The surface covered by this binder is mostly helical, with a strip of leucines, alanines and phenylalanines, a short loop, and charged side chains around the edges. It belongs to an ArsR family transcriptional regulator from a Trueperaceae bacterium.

Target sequence: MENDCPTVELEINDEKLINRAVVLLKGFADPTRFKILCLLKDNEVCVHQIVEAFDISQSAISHQLRILRDARLVVSRKKGRHVYYKLADRHIKDMLTDSLSHSKEKQSS

The starting design was an 85-residue minibinder: SNEEEEEEEEEEELAEFEEILLYAAQKIVVLIVKEKNPNLSRKEAKEIKEEFKEEFEEEEEENPEESVVERLERVLRRFLRRLLQ

In silico complex, binder last:
Amino acid sequence: MENDCPTVELEINDEKLINRAVVLLKGFADPTRFKILCLLKDNEVCVHQIVEAFDISQSAISHQLRILRDARLVVSRKKGRHVYYKLADRHIKDMLTDSLSHSKEKQSS
Amino acid sequence: SNEEEEEEEEEEELAEFEEILLYAAQKIVVLIVKEKNPNLSRKEAKEIKEEFKEEFEEEEEENPEESVVERLERVLRRFLRRLLQ
Repeated sequence: MENDCPTVELEINDEKLINRAVVLLKGFADPTRFKILCLLKDNEVCVHQIVEAFDISQSAISHQLRILRDARLVVSRKKGRHVYYKLADRHIKDMLTDSLSHSKEKQSS
Repeated sequence: SNEEEEEEEEEEELAEFEEILLYAAQKIVVLIVKEKNPNLSRKEAKEIKEEFKEEFEEEEEENPEESVVERLERVLRRFLRRLLQ
């Protein structure tokens, strides 16, 4: 009849939410990954273009993109022969926009 | 002096990235709390962000090798466990 044990589900959901928060934080917490996110701020970019923008190996870039995708900071799609990446949602873009505006103000001044 | 300017620039760059991470952590906390509490008000979200920031700023390193990221993670986990329960 009535389900009287929602508490267990809430505790399991709470730890899942906390782990998700940590995964998101760790996705931002690398300068290379942060720069990749900035490259994607207003653009959907194919993997080869991302690799060309950095002076590190293609395997290292692919590894960073996997971390970002697993953290749900980016999404990918295949279009023809290429894989494209973009930011996962507007909250991610807003975080980047605020951070970039703050950083640019210090550099410009 | 050039040495003083170089040290200040390096310290500013590190502080800027750490501030970016703190901003990110504050927004992540609100995002996660909203998943459990969709009706969270703007006032409550602001208070939660301020409380998280204060708790992080009061948190001391547990050892000399602990990074800002590790300290943020520890505070993030503790804060959310307390807030969501």

All structures and outcomes here were computed rather than measured, so every effect on binding should be read as a prediction.

The binder met the target with its first and third helices. The first ran from target Phe34, past Phe28 and Leu25, to Leu17, while the third lay along target Ile18, Val22 and Leu25. Each design added one mutation to the running best and was compared with it.

The first design made V68T in the binder's third helix, where Val68 had no lasting contact with the target. Predicted binding stayed about the same, and the starting design remained the running best. Threonine made no lasting contact either, so the target probably had little opportunity to sense a hydroxyl in place of a methyl group.

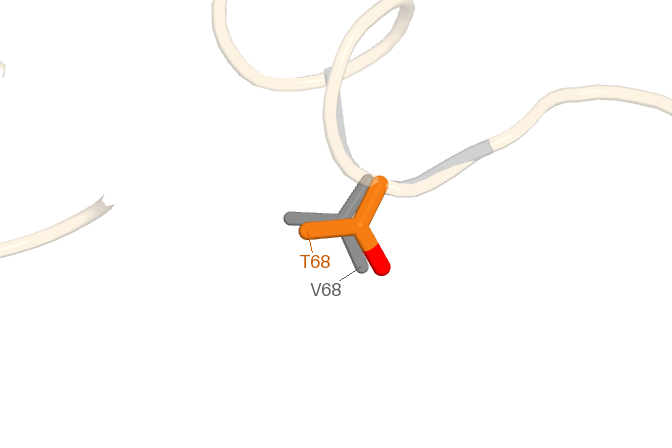
V68T, with the old side chain in gray and the new one in orange; target residues, blue in these close-ups, are too distant to appear here. Here and below, any dashes link polar atoms that lie close in one sampled model; a bond that most other predictions lack is treated as absent in the text.

K27S changed a lysine in the binder's first helix that rested against target Met95 and formed a salt bridge with target Asp98. This design was predicted to bind better and became the running best. Serine kept the Met95 contact and gave up the salt bridge. One plausible reading is that a long, flexible side chain cost more to accommodate here than its charge pairing repaid.

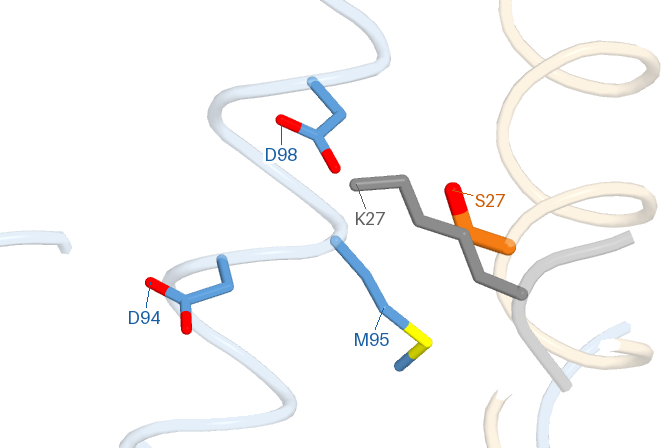
K27S beside target Asp94, Met95 and Asp98.

Also on the first helix, I20V shortened an isoleucine that leaned on target Phe34. The prediction was essentially unchanged, and the mutation was not kept. Valine still reached Phe34, suggesting that either branched hydrophobic side chain could serve that ring.

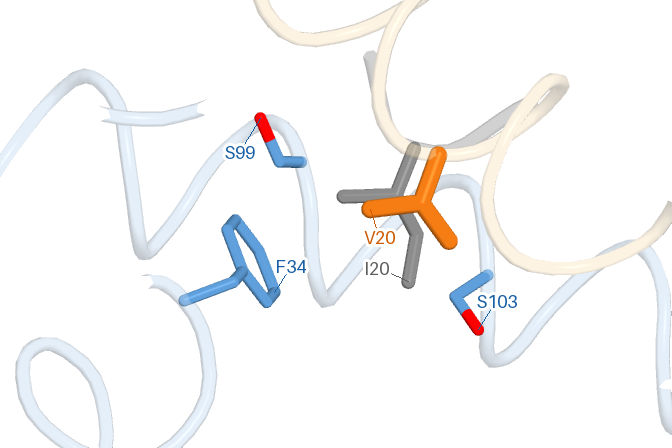
I20V with target Phe34, Ser99 and Ser103.

A25D put an aspartate in place of binder Ala25, a first-helix residue that only grazed target Leu25. The design came out far behind in the prediction and was dropped. It had no reliable modelled placement on the target, so its contacts could not be read. A likely cause is that a carboxylate beside leucine would have to shed water without finding a polar partner in return.

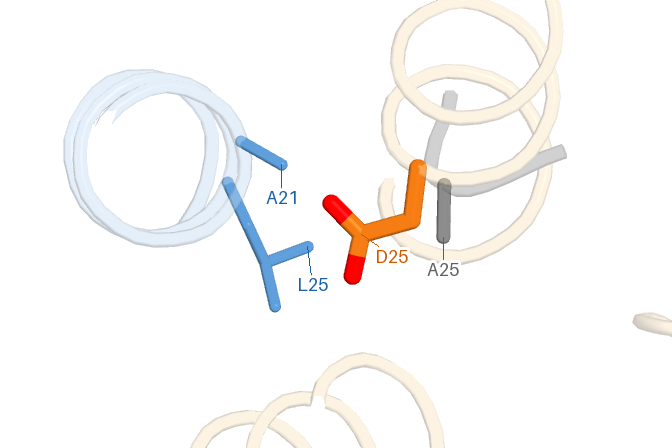
A25D laid onto the earlier design's pose, with target Ala21 and Leu25.

F17L replaced a first-helix phenylalanine whose ring spread across target Ala29 and Asp30 in the loop, and Pro31 and Phe34 in the helix beyond. The mutation was expected to reduce affinity, so binder Phe17 stayed. Leucine held on to Asp30 and Pro31 but lost Ala29 and Phe34. Hydrophobic character alone seemed insufficient where a broad, flat ring could span the whole patch.

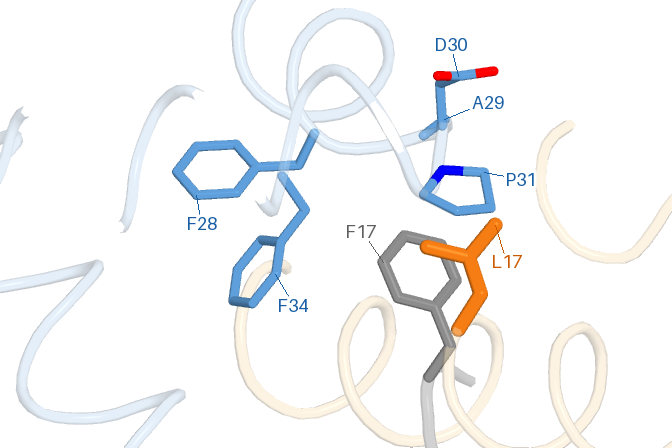
F17L among target Phe28, Ala29, Asp30, Pro31 and Phe34.

Near the end of the first helix, E35Q removed the charge from binder Glu35, which in the running best lay against target Leu17. The two designs were about level in the prediction, and glutamate was retained. Glutamine made the same contact, and binder Lys36 now touched Leu17 too. Packing against this leucine probably relied on the carbon stem that glutamate and glutamine share.

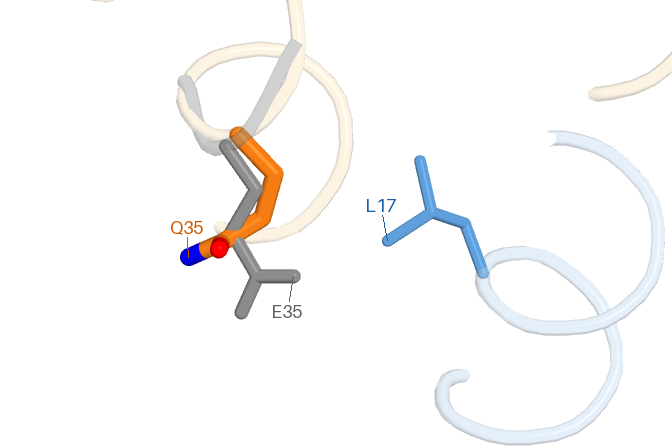
E35Q next to target Leu17.

L31V trimmed a first-helix leucine that touched target His91 and Met95. It was expected neither to help nor to hurt, and was set aside. Valine reached both residues, although binder Ala24 lost its contact with target Phe28. The shorter side chain apparently covered enough of the same surface.

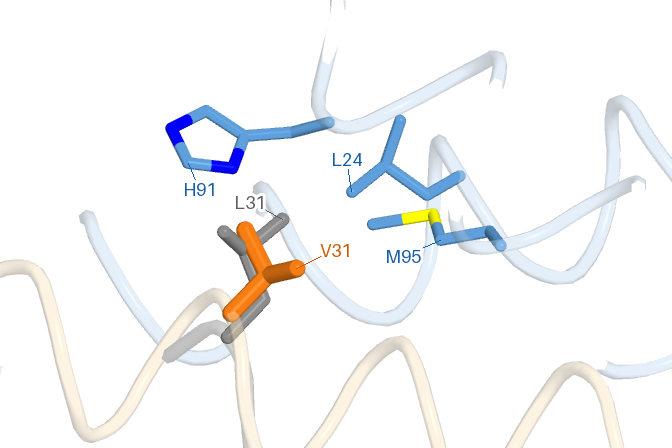
L31V with target Leu24, His91 and Met95.

E35M returned to binder Glu35 and its contact with target Leu17, this time with a hydrophobic replacement. Predicted binding hardly moved, leaving the running best in place. Methionine and binder Lys36 both met Leu17, while binder Ile32 lost touch with target Arg20. With charged, polar and nonpolar residues faring alike, position 35 appeared tolerant of different chemistries at about this length.

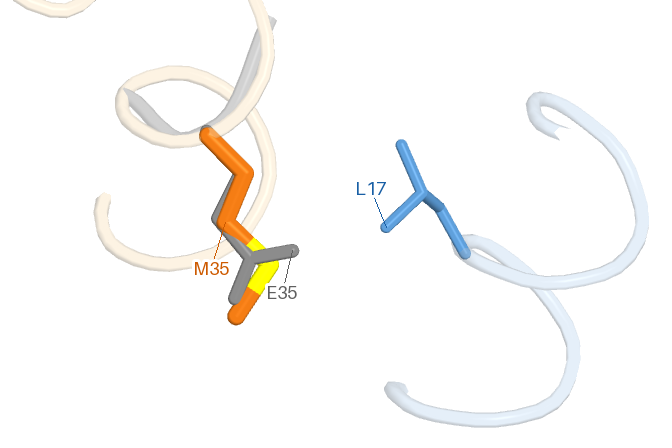
E35M alongside target Leu17.

E16D shortened a first-helix glutamate that had no consistent partner on the target. The design was predicted to bind about as well and was not carried forward. Aspartate also found no partner, which may explain the indifference. A contact appeared elsewhere, between binder Leu84 and target Asp14, without an evident benefit.

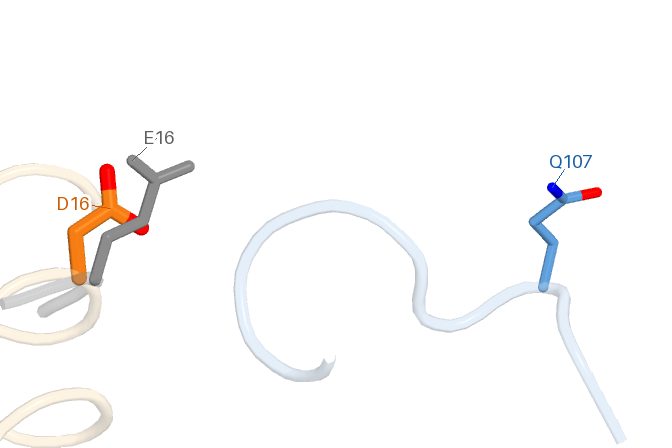
E16D near target Gln107.

On the third helix, R81K swapped an arginine that paired with target Glu15 and lay against target Ile18. The prediction showed no real difference, and arginine stayed. Lysine lost the salt bridge and only brushed Ile18. These contacts at the edge of the site probably contributed little, as is common where water competes for charged groups.

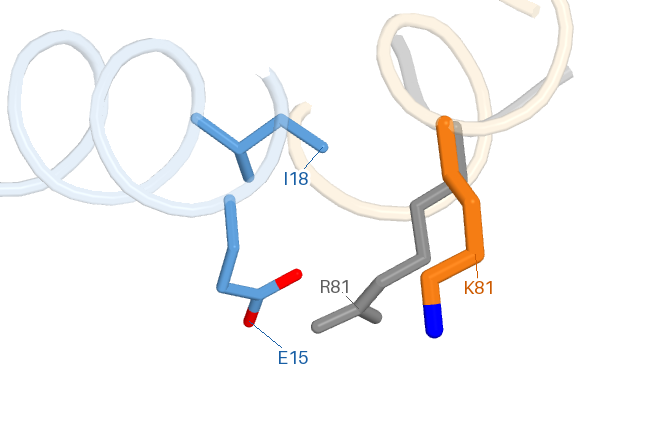
R81K with target Glu15 and Ile18.

E19K reversed the charge of binder Glu19, a first-helix residue with no persistent target contact in the running best. Expected affinity was about the same, and the mutation was left out. The new lysine sat near target Lys106, bringing like charges together. Both side chains are flexible, and they may have had enough room and water around them to soften the repulsion.

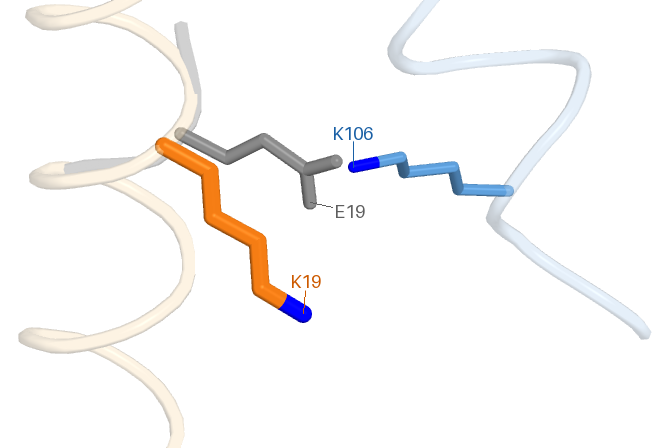
E19K and target Lys106.

I28A cut back a first-helix isoleucine that nestled among target Ala21, Leu24, Leu25 and Met95. This design was predicted to bind worse and was discarded. Alanine reached only Leu24, and binder Leu76 also lost its contact with target Val22. The isoleucine had bridged hydrophobic residues from separate target helices, and a lone methyl group likely left that space underfilled.

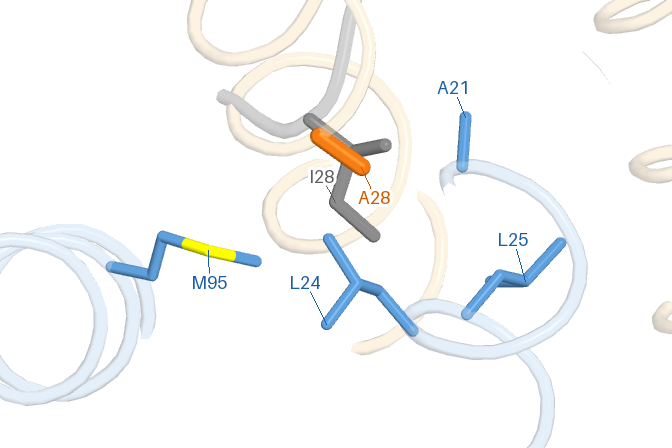
I28A among target Ala21, Leu24, Leu25 and Met95.

S27M lengthened the serine introduced earlier, which sat against target Met95. The change was expected to hurt, and binder Ser27 was kept. Methionine touched Met95 without gaining another partner, while binder Ile32 lost its contact with target Arg20. Since both charged lysine and neutral methionine trailed serine, side-chain length seems a better explanation than charge alone.

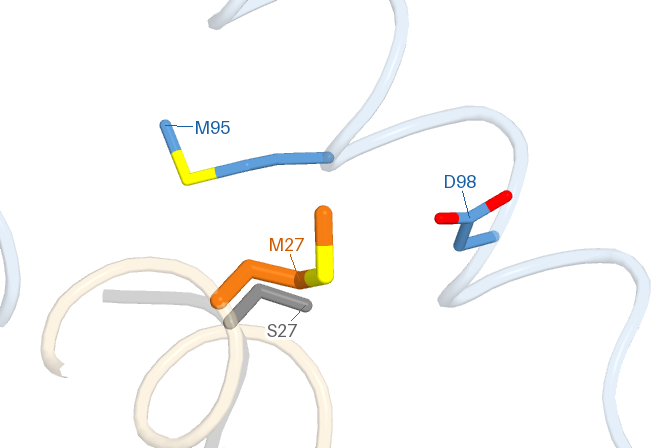
S27M beside target Met95 and Asp98.

V69A shrank a third-helix valine that contacted Ala29 in the target's loop. It came out roughly even in the prediction, so the running best did not change. Alanine only skimmed target Leu25 and Ala29, which suggests that close packing from this position mattered little.

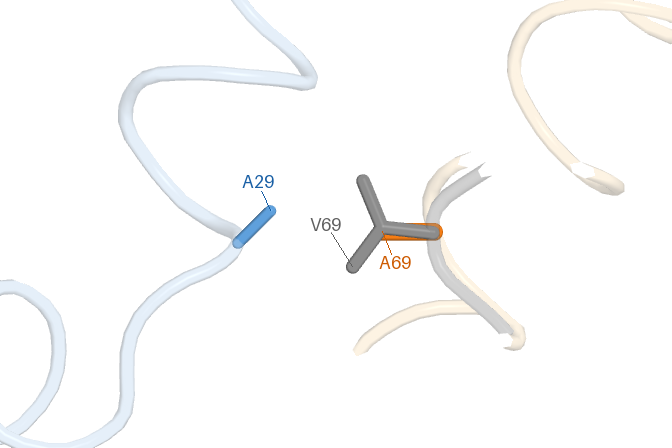
V69A next to target Ala29.

A25E placed a glutamate at binder Ala25, whose methyl group lay just within reach of target Leu25. The design was predicted to bind worse, and alanine remained. Glutamate did settle against Leu25, but binder Leu76 lost its own contact with that residue. Both acidic replacements thus point to a cost for negative charge beside this hydrophobic patch. Glutamate's longer stem may have let it hold the charge farther away, making the setback smaller than with aspartate.

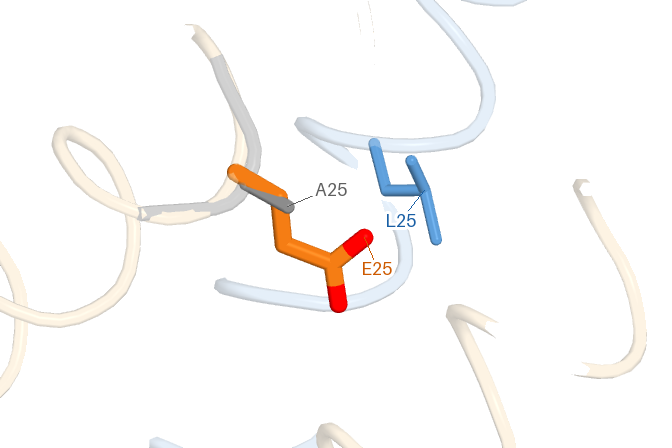
A25E with target Leu25.

A24V enlarged a first-helix alanine that touched target Phe28 and made a backbone hydrogen bond to target Ser99. The mutation was expected to enhance affinity, and it joined K27S in the running best. Valine still lay against Phe28, though the hydrogen bond was no longer seen. Its extra methyl groups may have fitted the aromatic ring more snugly, but the contacts alone do not explain the gain.

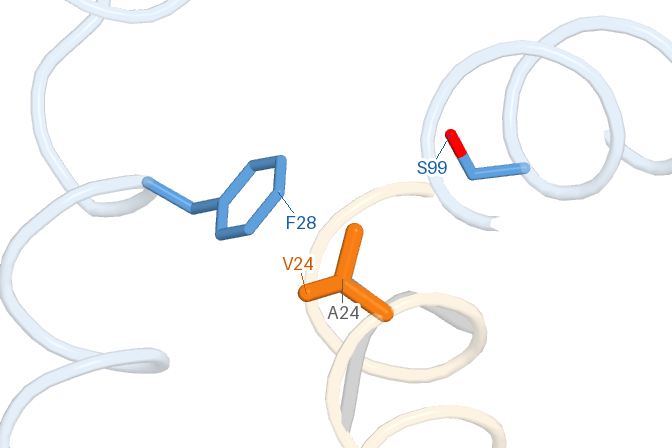
A24V beside target Phe28 and Ser99.

V69L put a larger side chain at binder Val69, which still rested on target Ala29. Predicted binding was much the same, and valine was retained. Leucine reached target Leu25 as well as Ala29, and binder Lys36 picked up a contact with target Leu17. As neither alanine nor leucine shifted the outcome, this position seemed to accept a range of nonpolar sizes.

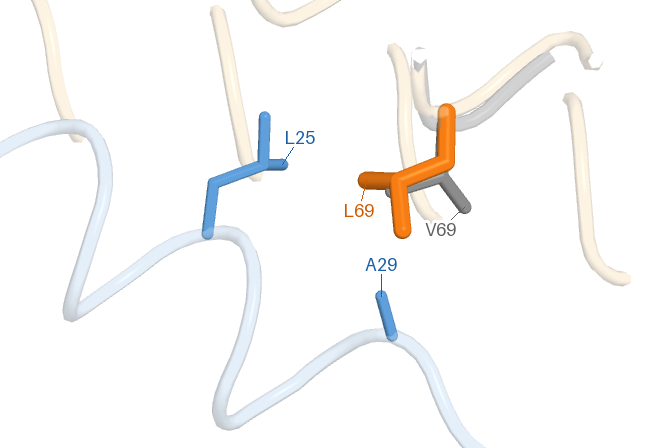
V69L with target Leu25 and Ala29.

E10A removed a glutamate early in the first helix that made no sustained contact with the target. The prediction was effectively a tie, and the mutation was not adopted. Alanine likewise stayed clear of the target, probably too far away to matter. Elsewhere, binder Glu19 stopped packing against target Lys106, with no apparent cost.

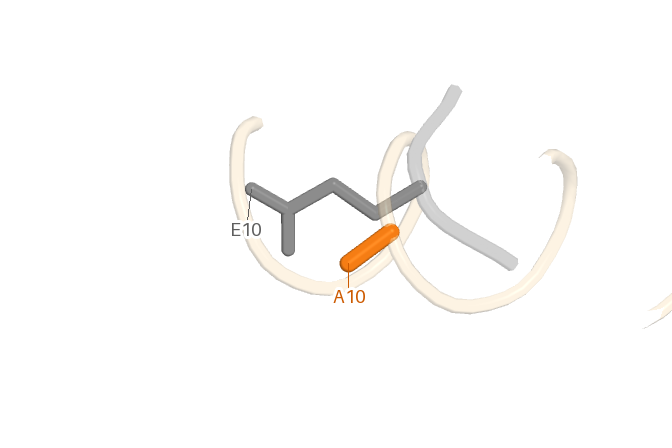
E10A, with no target residue near enough to draw.

The best design overall carried K27S and A24V, and it was predicted to bind far better than the starting design, with a confidently modelled interface.

Final sequence: SNEEEEEEEEEEELAEFEEILLYVAQSIVVLIVKEKNPNLSRKEAKEIKEEFKEEFEEEEEENPEESVVERLERVLRRFLRRLLQ

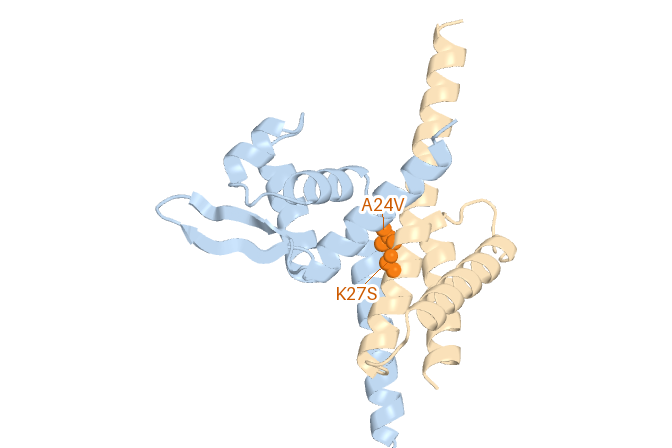
The whole final complex, with the target in pale blue, the binder in pale orange and the side chains changed by A24V and K27S as orange spheres.

For this target, the predictions favor a closely fitted hydrophobic face on the binder's first helix. That means a broad aromatic ring at position 17 to span target Ala29 through Phe34, a bulky aliphatic residue such as isoleucine at 28 to bridge target Ala21, Leu24, Leu25 and Met95, and valine over alanine at 24 against target Phe28. Between these, small residues fared best: alanine at 25 beside target Leu25, and serine at 27 beside target Met95. On the third helix, binder Leu72, Leu76 and Leu80 covered the stretch from target Ile18 to Leu25, although no mutation tested their importance.

The predictions argue against acidic residues at binder position 25, long side chains at 27, and loss of bulk at 17 or 28. They were indifferent to the substitutions tried at 20, 31, 35 and 69, and to those at the fringe of the site or away from it. Salt bridges to target Asp98 and Glu15 could be given up without a predicted loss, so the fit of each side chain along the hydrophobic strip appears to deserve attention before charge pairing at its edges.